# Fitting a minibinder to GTP pyrophosphokinase

This site on a GTP pyrophosphokinase from the Terrabacteria group posed a problem of mixed chemistry: covering aromatic and aliphatic side chains while accommodating the charged residues beside them. The starting point was a helical minibinder of 71 residues.

Target sequence: MIYTTLTKEALKIAYEAHKEQLDKSGLPYIFHPFYLASKMKGEYSICVALLHGVVEDSNYTINDLIGAGFLLEVIEAIRMLIYSKDSLYFDYIKEIKNNMLAAIVKIEDLKHNSDLTRLNQITIRG

Starting binder: MSEEEREKYLEELYKLIFEILFENLDFSEEEAEDFVEFLRENGTVEQIEVIFDFLRNLGKNSSPEFEELSQ

The two are predicted to dock like this:
């Protein structure tokens, strides 16, 4: 079993950044990055999944992540995920096609956000 | 599964999660206990199982070569 330095650091950063955060439905946000990471198959995509909301939702910056030693491929994927929220649909498709780490994480992020809406409804009912 | 069996099952998951965090991921004892307590207070069984499977399998498929091909 290989717990790499990068995945350990990403997991601790994500925990610290999100442990008190609530999502828009009032539920603990931290399950989202952990769920996305559980769908990833490699070290870099695991790091991107864990970290993708950290810059947007906490005091961590891209420079903090660079200083922590994350590789440029991971950093660029995180940048693209941040930028894609504000892009027109056409520009968003171009960006995601250029970075497969960002694409994999974005696809799972979109799927999970849809499931969270349905999960909240199911949890309330039953 | 009975409620007692479910509680025993969850307590085993919490123990295993704590051990991975503390022994393998450099969480302090306090950090690992805080995280497990967070899961106990806020997690569904399904969410806790996802986190356990993630932590257990972390690194088994984390090669740069495998990552590149998983697209």
């Amino acid at each position: 079993m290989i717990y790499t330095t990068l995945t350990k650091e990403a997991l601790k950063i994500a925990y610290e950044a999100h442990k008190e955060q609530l999502d828009k439905s009032g539920l603990p946000y931290i399950f989202h990055p952990f769920y996305l990471a559980s769908k990833m198959k490699g070290e870099y995509s695991i790091c991107v999944a864990l970290l993708h909301g950290v810059v947007e939702d906490s005091n961590y910056t891209i420079n903090d992540l660079i200083g922590a030693g994350f590789l440029l491929e991971v950093i660029e994927a995180i940048r693209m995920l941040i930028y894609s929220k504000d892009s027109l649909y056409f520009d968003y498709i171009k960006e995601i096609k250029n970075n497969m780490l960002a694409a994999i994480v974005k696809i799972e992020d979109l799927k999970h956000n849809s499931d969270l809406t349905r999960l909240n409804q199911i949890t309330i009912r039953g | 599964m009975s409620e007692e069996e479910r509680e025993k099952y969850l307590e085993e998951l919490y123990k295993l999660i704590f051990e991975i965090l503390f022994e393998n991921l450099d969480f302090s004892e306090e950090e690992a206990e805080d995280f497990v307590e967070f899961l106990r207070e806020n997690g569904t069984v399904e969410q806790i199982e996802v986190i356990f499977d993630f932590l257990r399998n972390l690194g088994k498929n984390s090669s740069p070569e495998f990552e590149e091909l998983s697209q």

All structures and outcomes here were computed, not measured. Each round applied swaps to the parent sequence, meaning the best binder so far.

## Y14→L and E65→K

With Y14→L and E65→K, predicted recognition of the target was about equal to that of the parent sequence. Neither position made steady contact before or after, which probably explained why even a charge reversal was tolerated. Neither swap was kept.

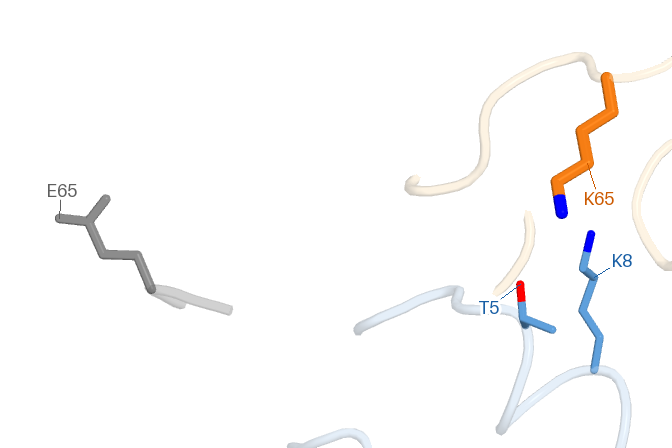
E65→K near target T5 and K8, with the old binder laid onto the new pose; close-ups show old side chains gray, new ones orange and target residues blue. Here and below, any dashes link polar atoms that lie close in one sampled model; the text counts only contacts that most of the models share.

## F38→A and R56→L

The predicted verdict on F38→A with R56→L was weaker binding. No reliable pose emerged, and the pair was dropped. Binder F38 had covered target P28, I30 and F31, a nonpolar patch that alanine would probably leave bare. Binder R56 had only grazed target M1 and Y3, but may have shared the blame.

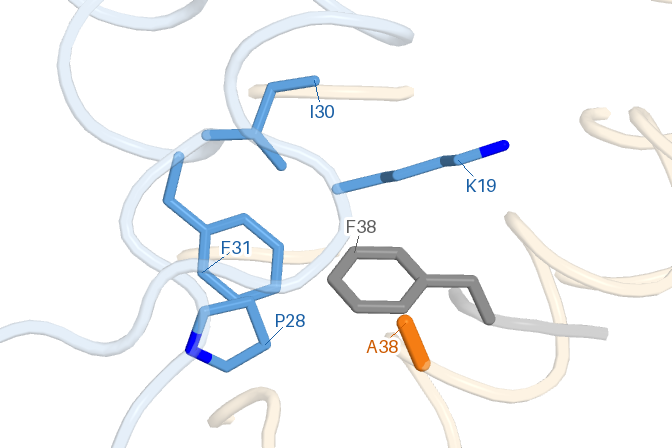
F38→A with target K19, P28, I30 and F31.

## L21→R and R56→V

Computationally, the binder carrying L21→R and R56→V bound far less favorably than the parent sequence, and it was discarded. Its position was uncertain. Binder L21 had merely brushed target L11, and R56 was similarly peripheral, so contacts explained little. Arginine in a nonpolar environment or β-branched valine in a helix might have disturbed the fold.

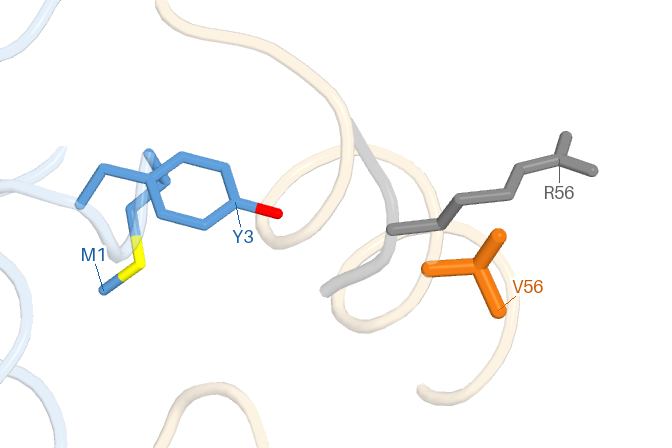
R56→V with target M1 and Y3.

## F27→L and Q71→V

Under F27→L and Q71→V, predicted binding was impaired, and neither swap survived. Binder F27 had rested against target L11, K12 and Y15, whereas Q71 had no steady partner. Losing the broad aromatic face was the likelier cause, though the variant gave no dependable pose to check.

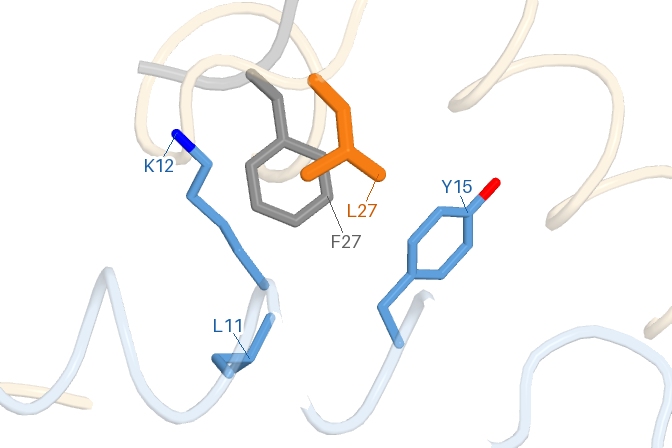
F27→L with target L11, K12 and Y15.

## L25→M and N61→I

The L25→M and N61→I swaps greatly enhanced predicted affinity, and both entered the parent sequence. Binder M25 kept leucine's contacts with target Y3 and K8 and also reached L11, plausibly through its longer, flexible chain. Binder I61 settled against target G42 and I46, where asparagine had made no steady contact. Binder F54 meanwhile traded target L11 for F34. Both swaps added nonpolar packing, so the credit could not be divided.

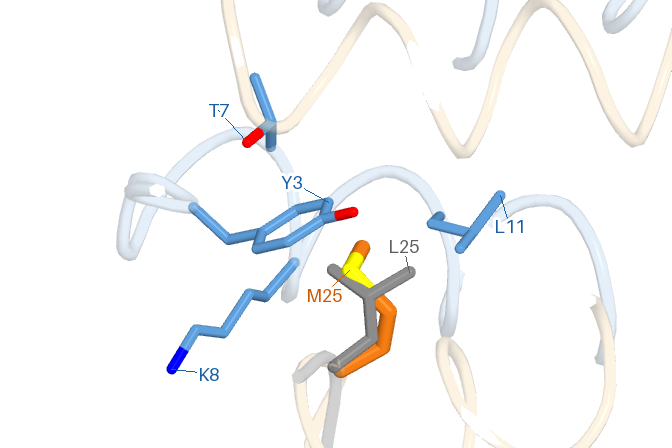
L25→M with target Y3, T7, K8 and L11.

## M25→E and F35→I

Carrying M25→E and F35→I, the binder was predicted to bind far worse than the parent sequence, which stood. The model could not place it with confidence. Glutamate probably suited target Y3 and L11 poorly, despite nearby K8, and isoleucine removed the ring that had lain against target Y15 and F34.

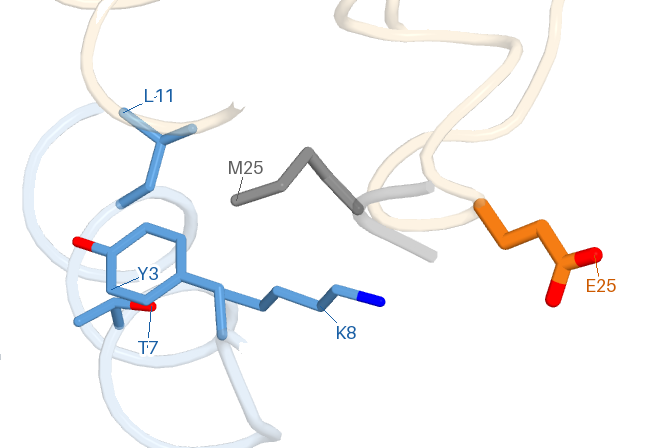
M25→E with target Y3, T7, K8 and L11.

## N24→E and L58→A

In the N24→E and L58→A variant, predicted recognition was far poorer, so both swaps were dropped. Binder N24 and L58 had each touched target Y3, with L58 also meeting T7 and I46. No trustworthy pose remained, but alanine may have left a cavity while glutamate brought charge beside the ring.

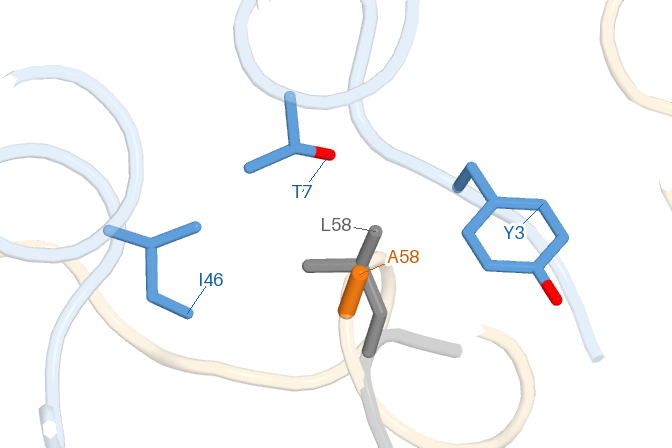
L58→A with target Y3, T7 and I46.

## F35→A and L39→N

For F35→A with L39→N, the computed verdict was much worse binding, and the pair was rejected. Binder A35 retained packing and a backbone hydrogen bond with target Y15 but lost F34. Binder N39 gave up target F31 and only skimmed P28 and I30. The pose shifted, taking binder F38 off target I30 and F31 toward E20 and L22. Helix 2 apparently needed nonpolar bulk to stay seated.

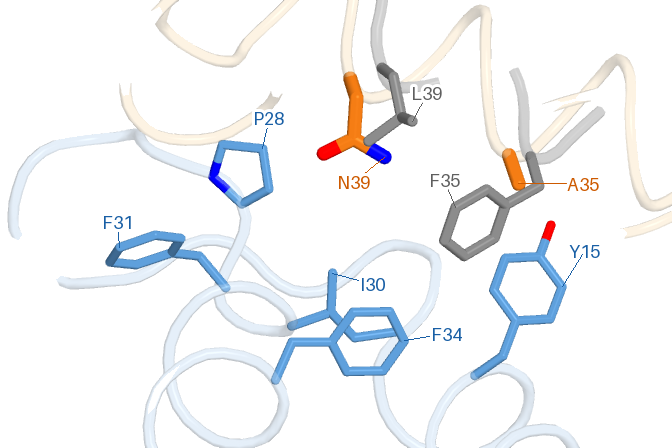
F35→A and L39→N with target Y15, P28, I30, F31 and F34.

## L21→I and E65→K

Computationally, the binder with L21→I and E65→K bound comparably to the parent sequence, which was retained. Binder position 21 lost a faint touch on target L11, and position 65 lost its packing on target G42. Both contacts appeared dispensable.

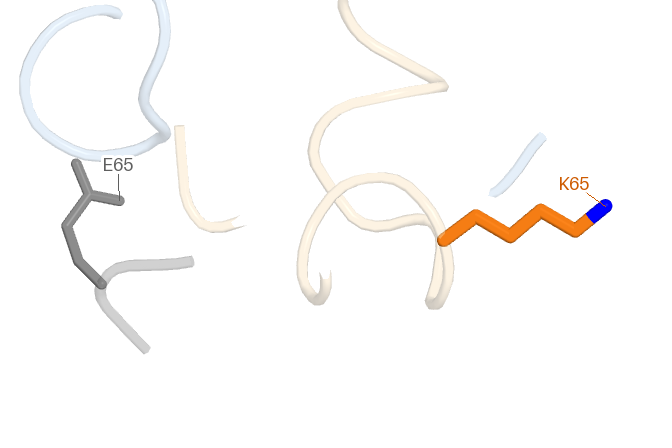
E65→K with the old binder laid onto the new pose and no target residue near enough to draw.

## I61→V and S63→Y

Modelled binding under I61→V and S63→Y was impaired, and neither swap was kept. Binder V61 still met target G42 and I46, and Y63 lay against target T4 and E43, where serine had only grazed E43. Binder F54, however, lost target F34. That loss or valine's smaller surface may have outweighed the added contact.

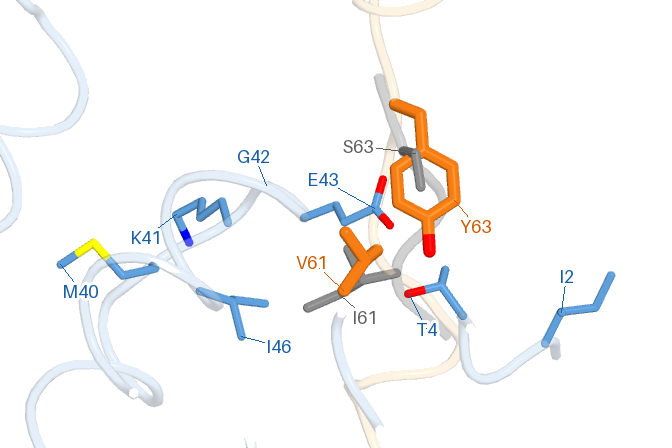
I61→V and S63→Y with target I2, T4, M40, K41, G42, E43 and I46.

## F54→L and S62→Y

Together, F54→L and S62→Y raised predicted affinity and were carried forward. Binder L54 kept target F34, A37 and S38 but released I46 and L50. Binder Y62 lightly touched target I2 and T4, where serine had no steady partner, and binder I61 left target G42. The contacts did not readily explain the gain, though leucine may have fitted with less crowding.

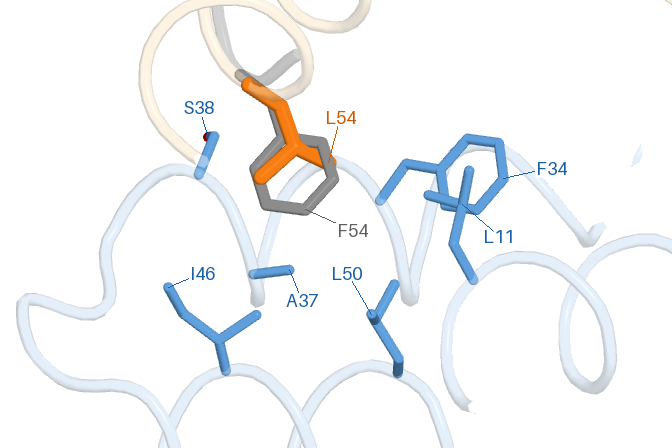
F54→L with target L11, F34, A37, S38, I46 and L50.

## L54→A and L55→S

Carrying L54→A and L55→S, the binder was expected to bind far worse than the parent sequence, and it was set aside. Its docking was unresolved. Binder L54 had covered target F34, A37 and S38, while L55 had packed on target L11 and formed a backbone hydrogen bond with Y3. Shrinking both probably hollowed out the nonpolar face of helix 3.

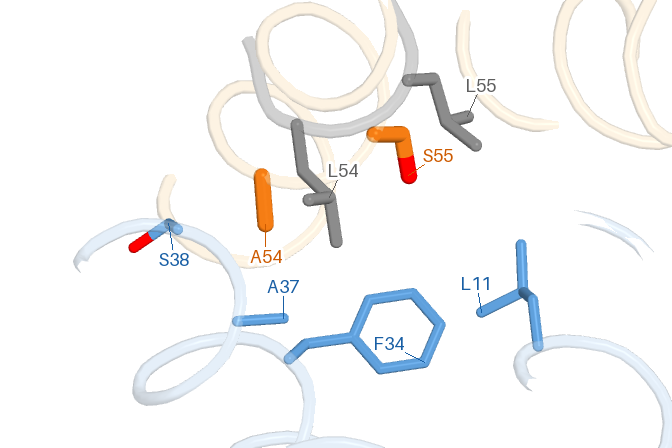
L54→A and L55→S with target L11, F34, A37 and S38.

## I51→V and D53→K

With I51→V and D53→K, predicted recognition improved, and both joined the parent sequence. Binder V51 met target F31 and F34 as isoleucine had, while position 53 still had no steady partner. Elsewhere, binder F38 gained target Y15 and K19, binder D26 added packing on target K8, and binder F27 left Y15. The benefit seemed indirect and could have come from either swap.

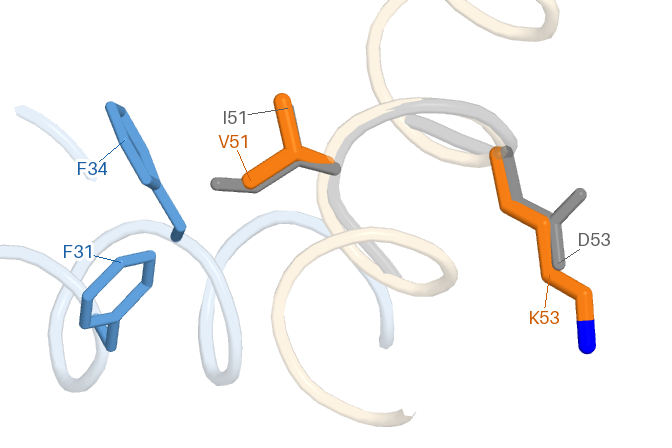
I51→V and D53→K with target F31 and F34.

## E31→K and F35→H

The predicted verdict on E31→K with F35→H was far weaker binding, so neither was adopted. No credible pose was found. Binder E31 had formed a salt bridge with target K12, which lysine would be expected to repel. Histidine offered target Y15 and F34 a smaller, more polar ring, probably another poor substitute for phenylalanine.

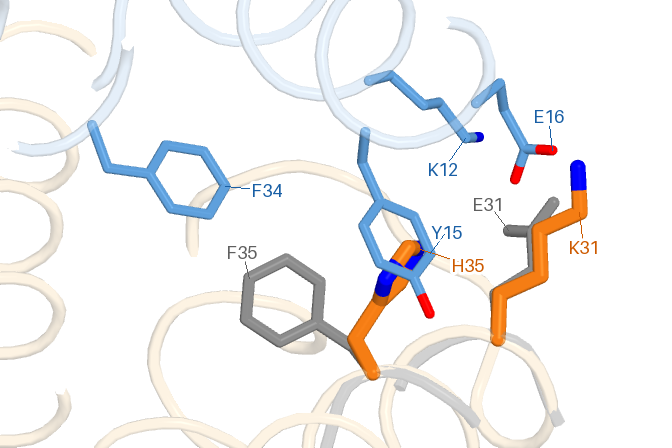
E31→K and F35→H with target K12, Y15, E16 and F34, with the variant laid onto the earlier pose.

## M25→L and G59→E

Computationally, the binder with M25→L and G59→E bound much less favorably, and it was dropped. Binder L25 held only target K8, and E59 lost glycine's backbone hydrogen bond to target I2. Binder I20, N24 and L55 all parted from target Y3. Because leucine at 25 had reached Y3 in the starting design, suspicion fell on the new side chain at 59.

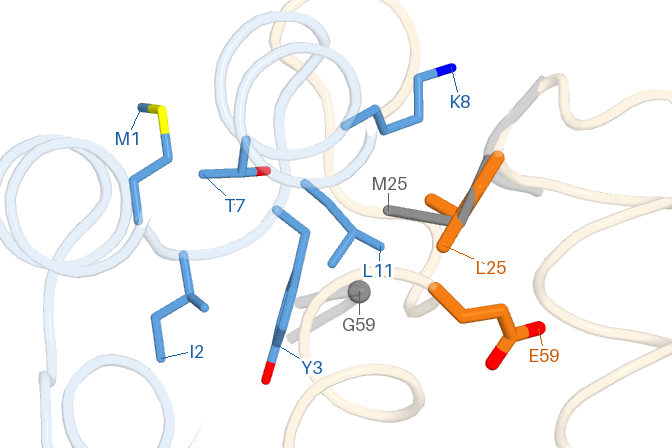
M25→L and G59→E with target M1, I2, Y3, T7, K8 and L11.

## F27→K and L58→F

Predicted binding under F27→K and L58→F was severely impaired, and the parent sequence stood. Binder K27 left target L11 and scarcely met the like-charged K12. Binder F58 added target L11 to leucine's contacts, but binder D26 and E31 lost their hydrogen bond and salt bridge with target K12. Charge repulsion or the larger ring at 58 may have displaced this polar edge.

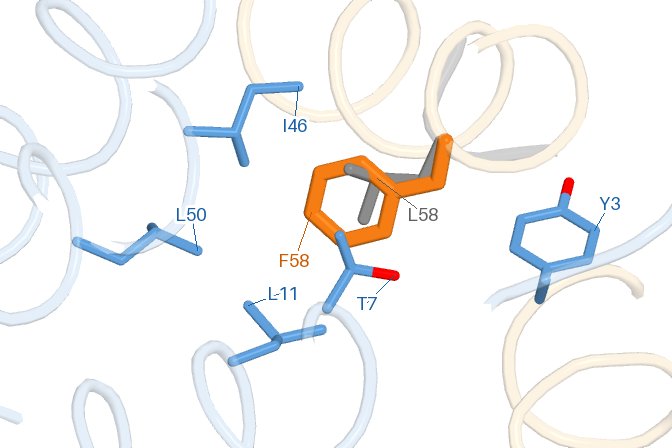
L58→F with target Y3, T7, L11, I46 and L50.

## V50→I and G59→M

The V50→I and G59→M swaps sharply reduced predicted affinity and were discarded. Binder I50 met target Y35 as valine had, but M59 lost the backbone bond to target I2. Although binder I61 gained target T4, binder I20, N24 and M25 all lost target Y3. Charged and nonpolar replacements at 59 had now accompanied similar damage, suggesting that the target's N-terminus needed the room glycine left.

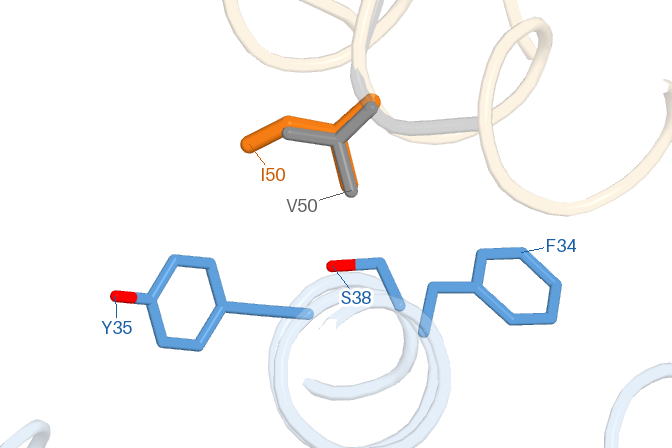
V50→I with target F34, Y35 and S38.

## What the predictions favored

The best design carried L25→M, I51→V, D53→K, F54→L, N61→I and S62→Y. It had a confidently modelled interface and was predicted to bind far better than the start.

Final binder: MSEEEREKYLEELYKLIFEILFENMDFSEEEAEDFVEFLRENGTVEQIEVVFKLLRNLGKIYSPEFEELSQ

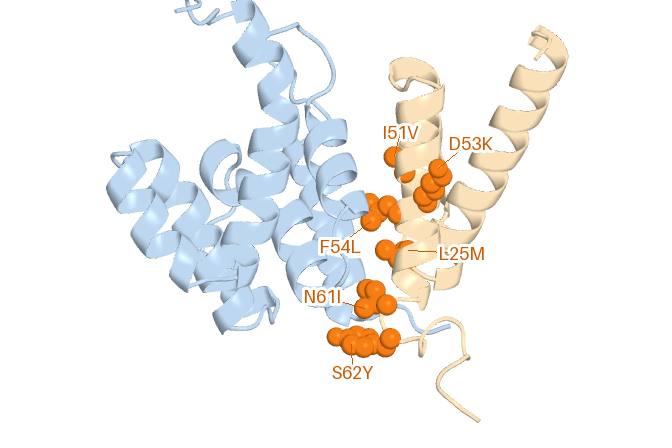
The final complex, with the target pale blue, the binder pale orange and side chains that differ from the start as orange spheres.

The predictions favored broad nonpolar coverage, although paired swaps left individual contributions uncertain. Phenylalanine suited binder position 27 against target L11 and K12, position 35 against target Y15 and F34, and position 38 against target P28, I30 and F31. Medium aliphatic side chains suited binder positions 39, 51, 54, 55 and 58. Binder M25 and I61 extended the packing to target L11 and I46, and binder Y62 finished against target T4 with a hydrogen bond to E43.

At the edges, the models favored acidic binder D26 and E31 facing target K8 and K12, and glycine at binder position 59 beside target I2. They argued against adding a side chain at 59, placing positive charge near target K12, or putting alanine or polar residues in place of the central hydrophobic ones.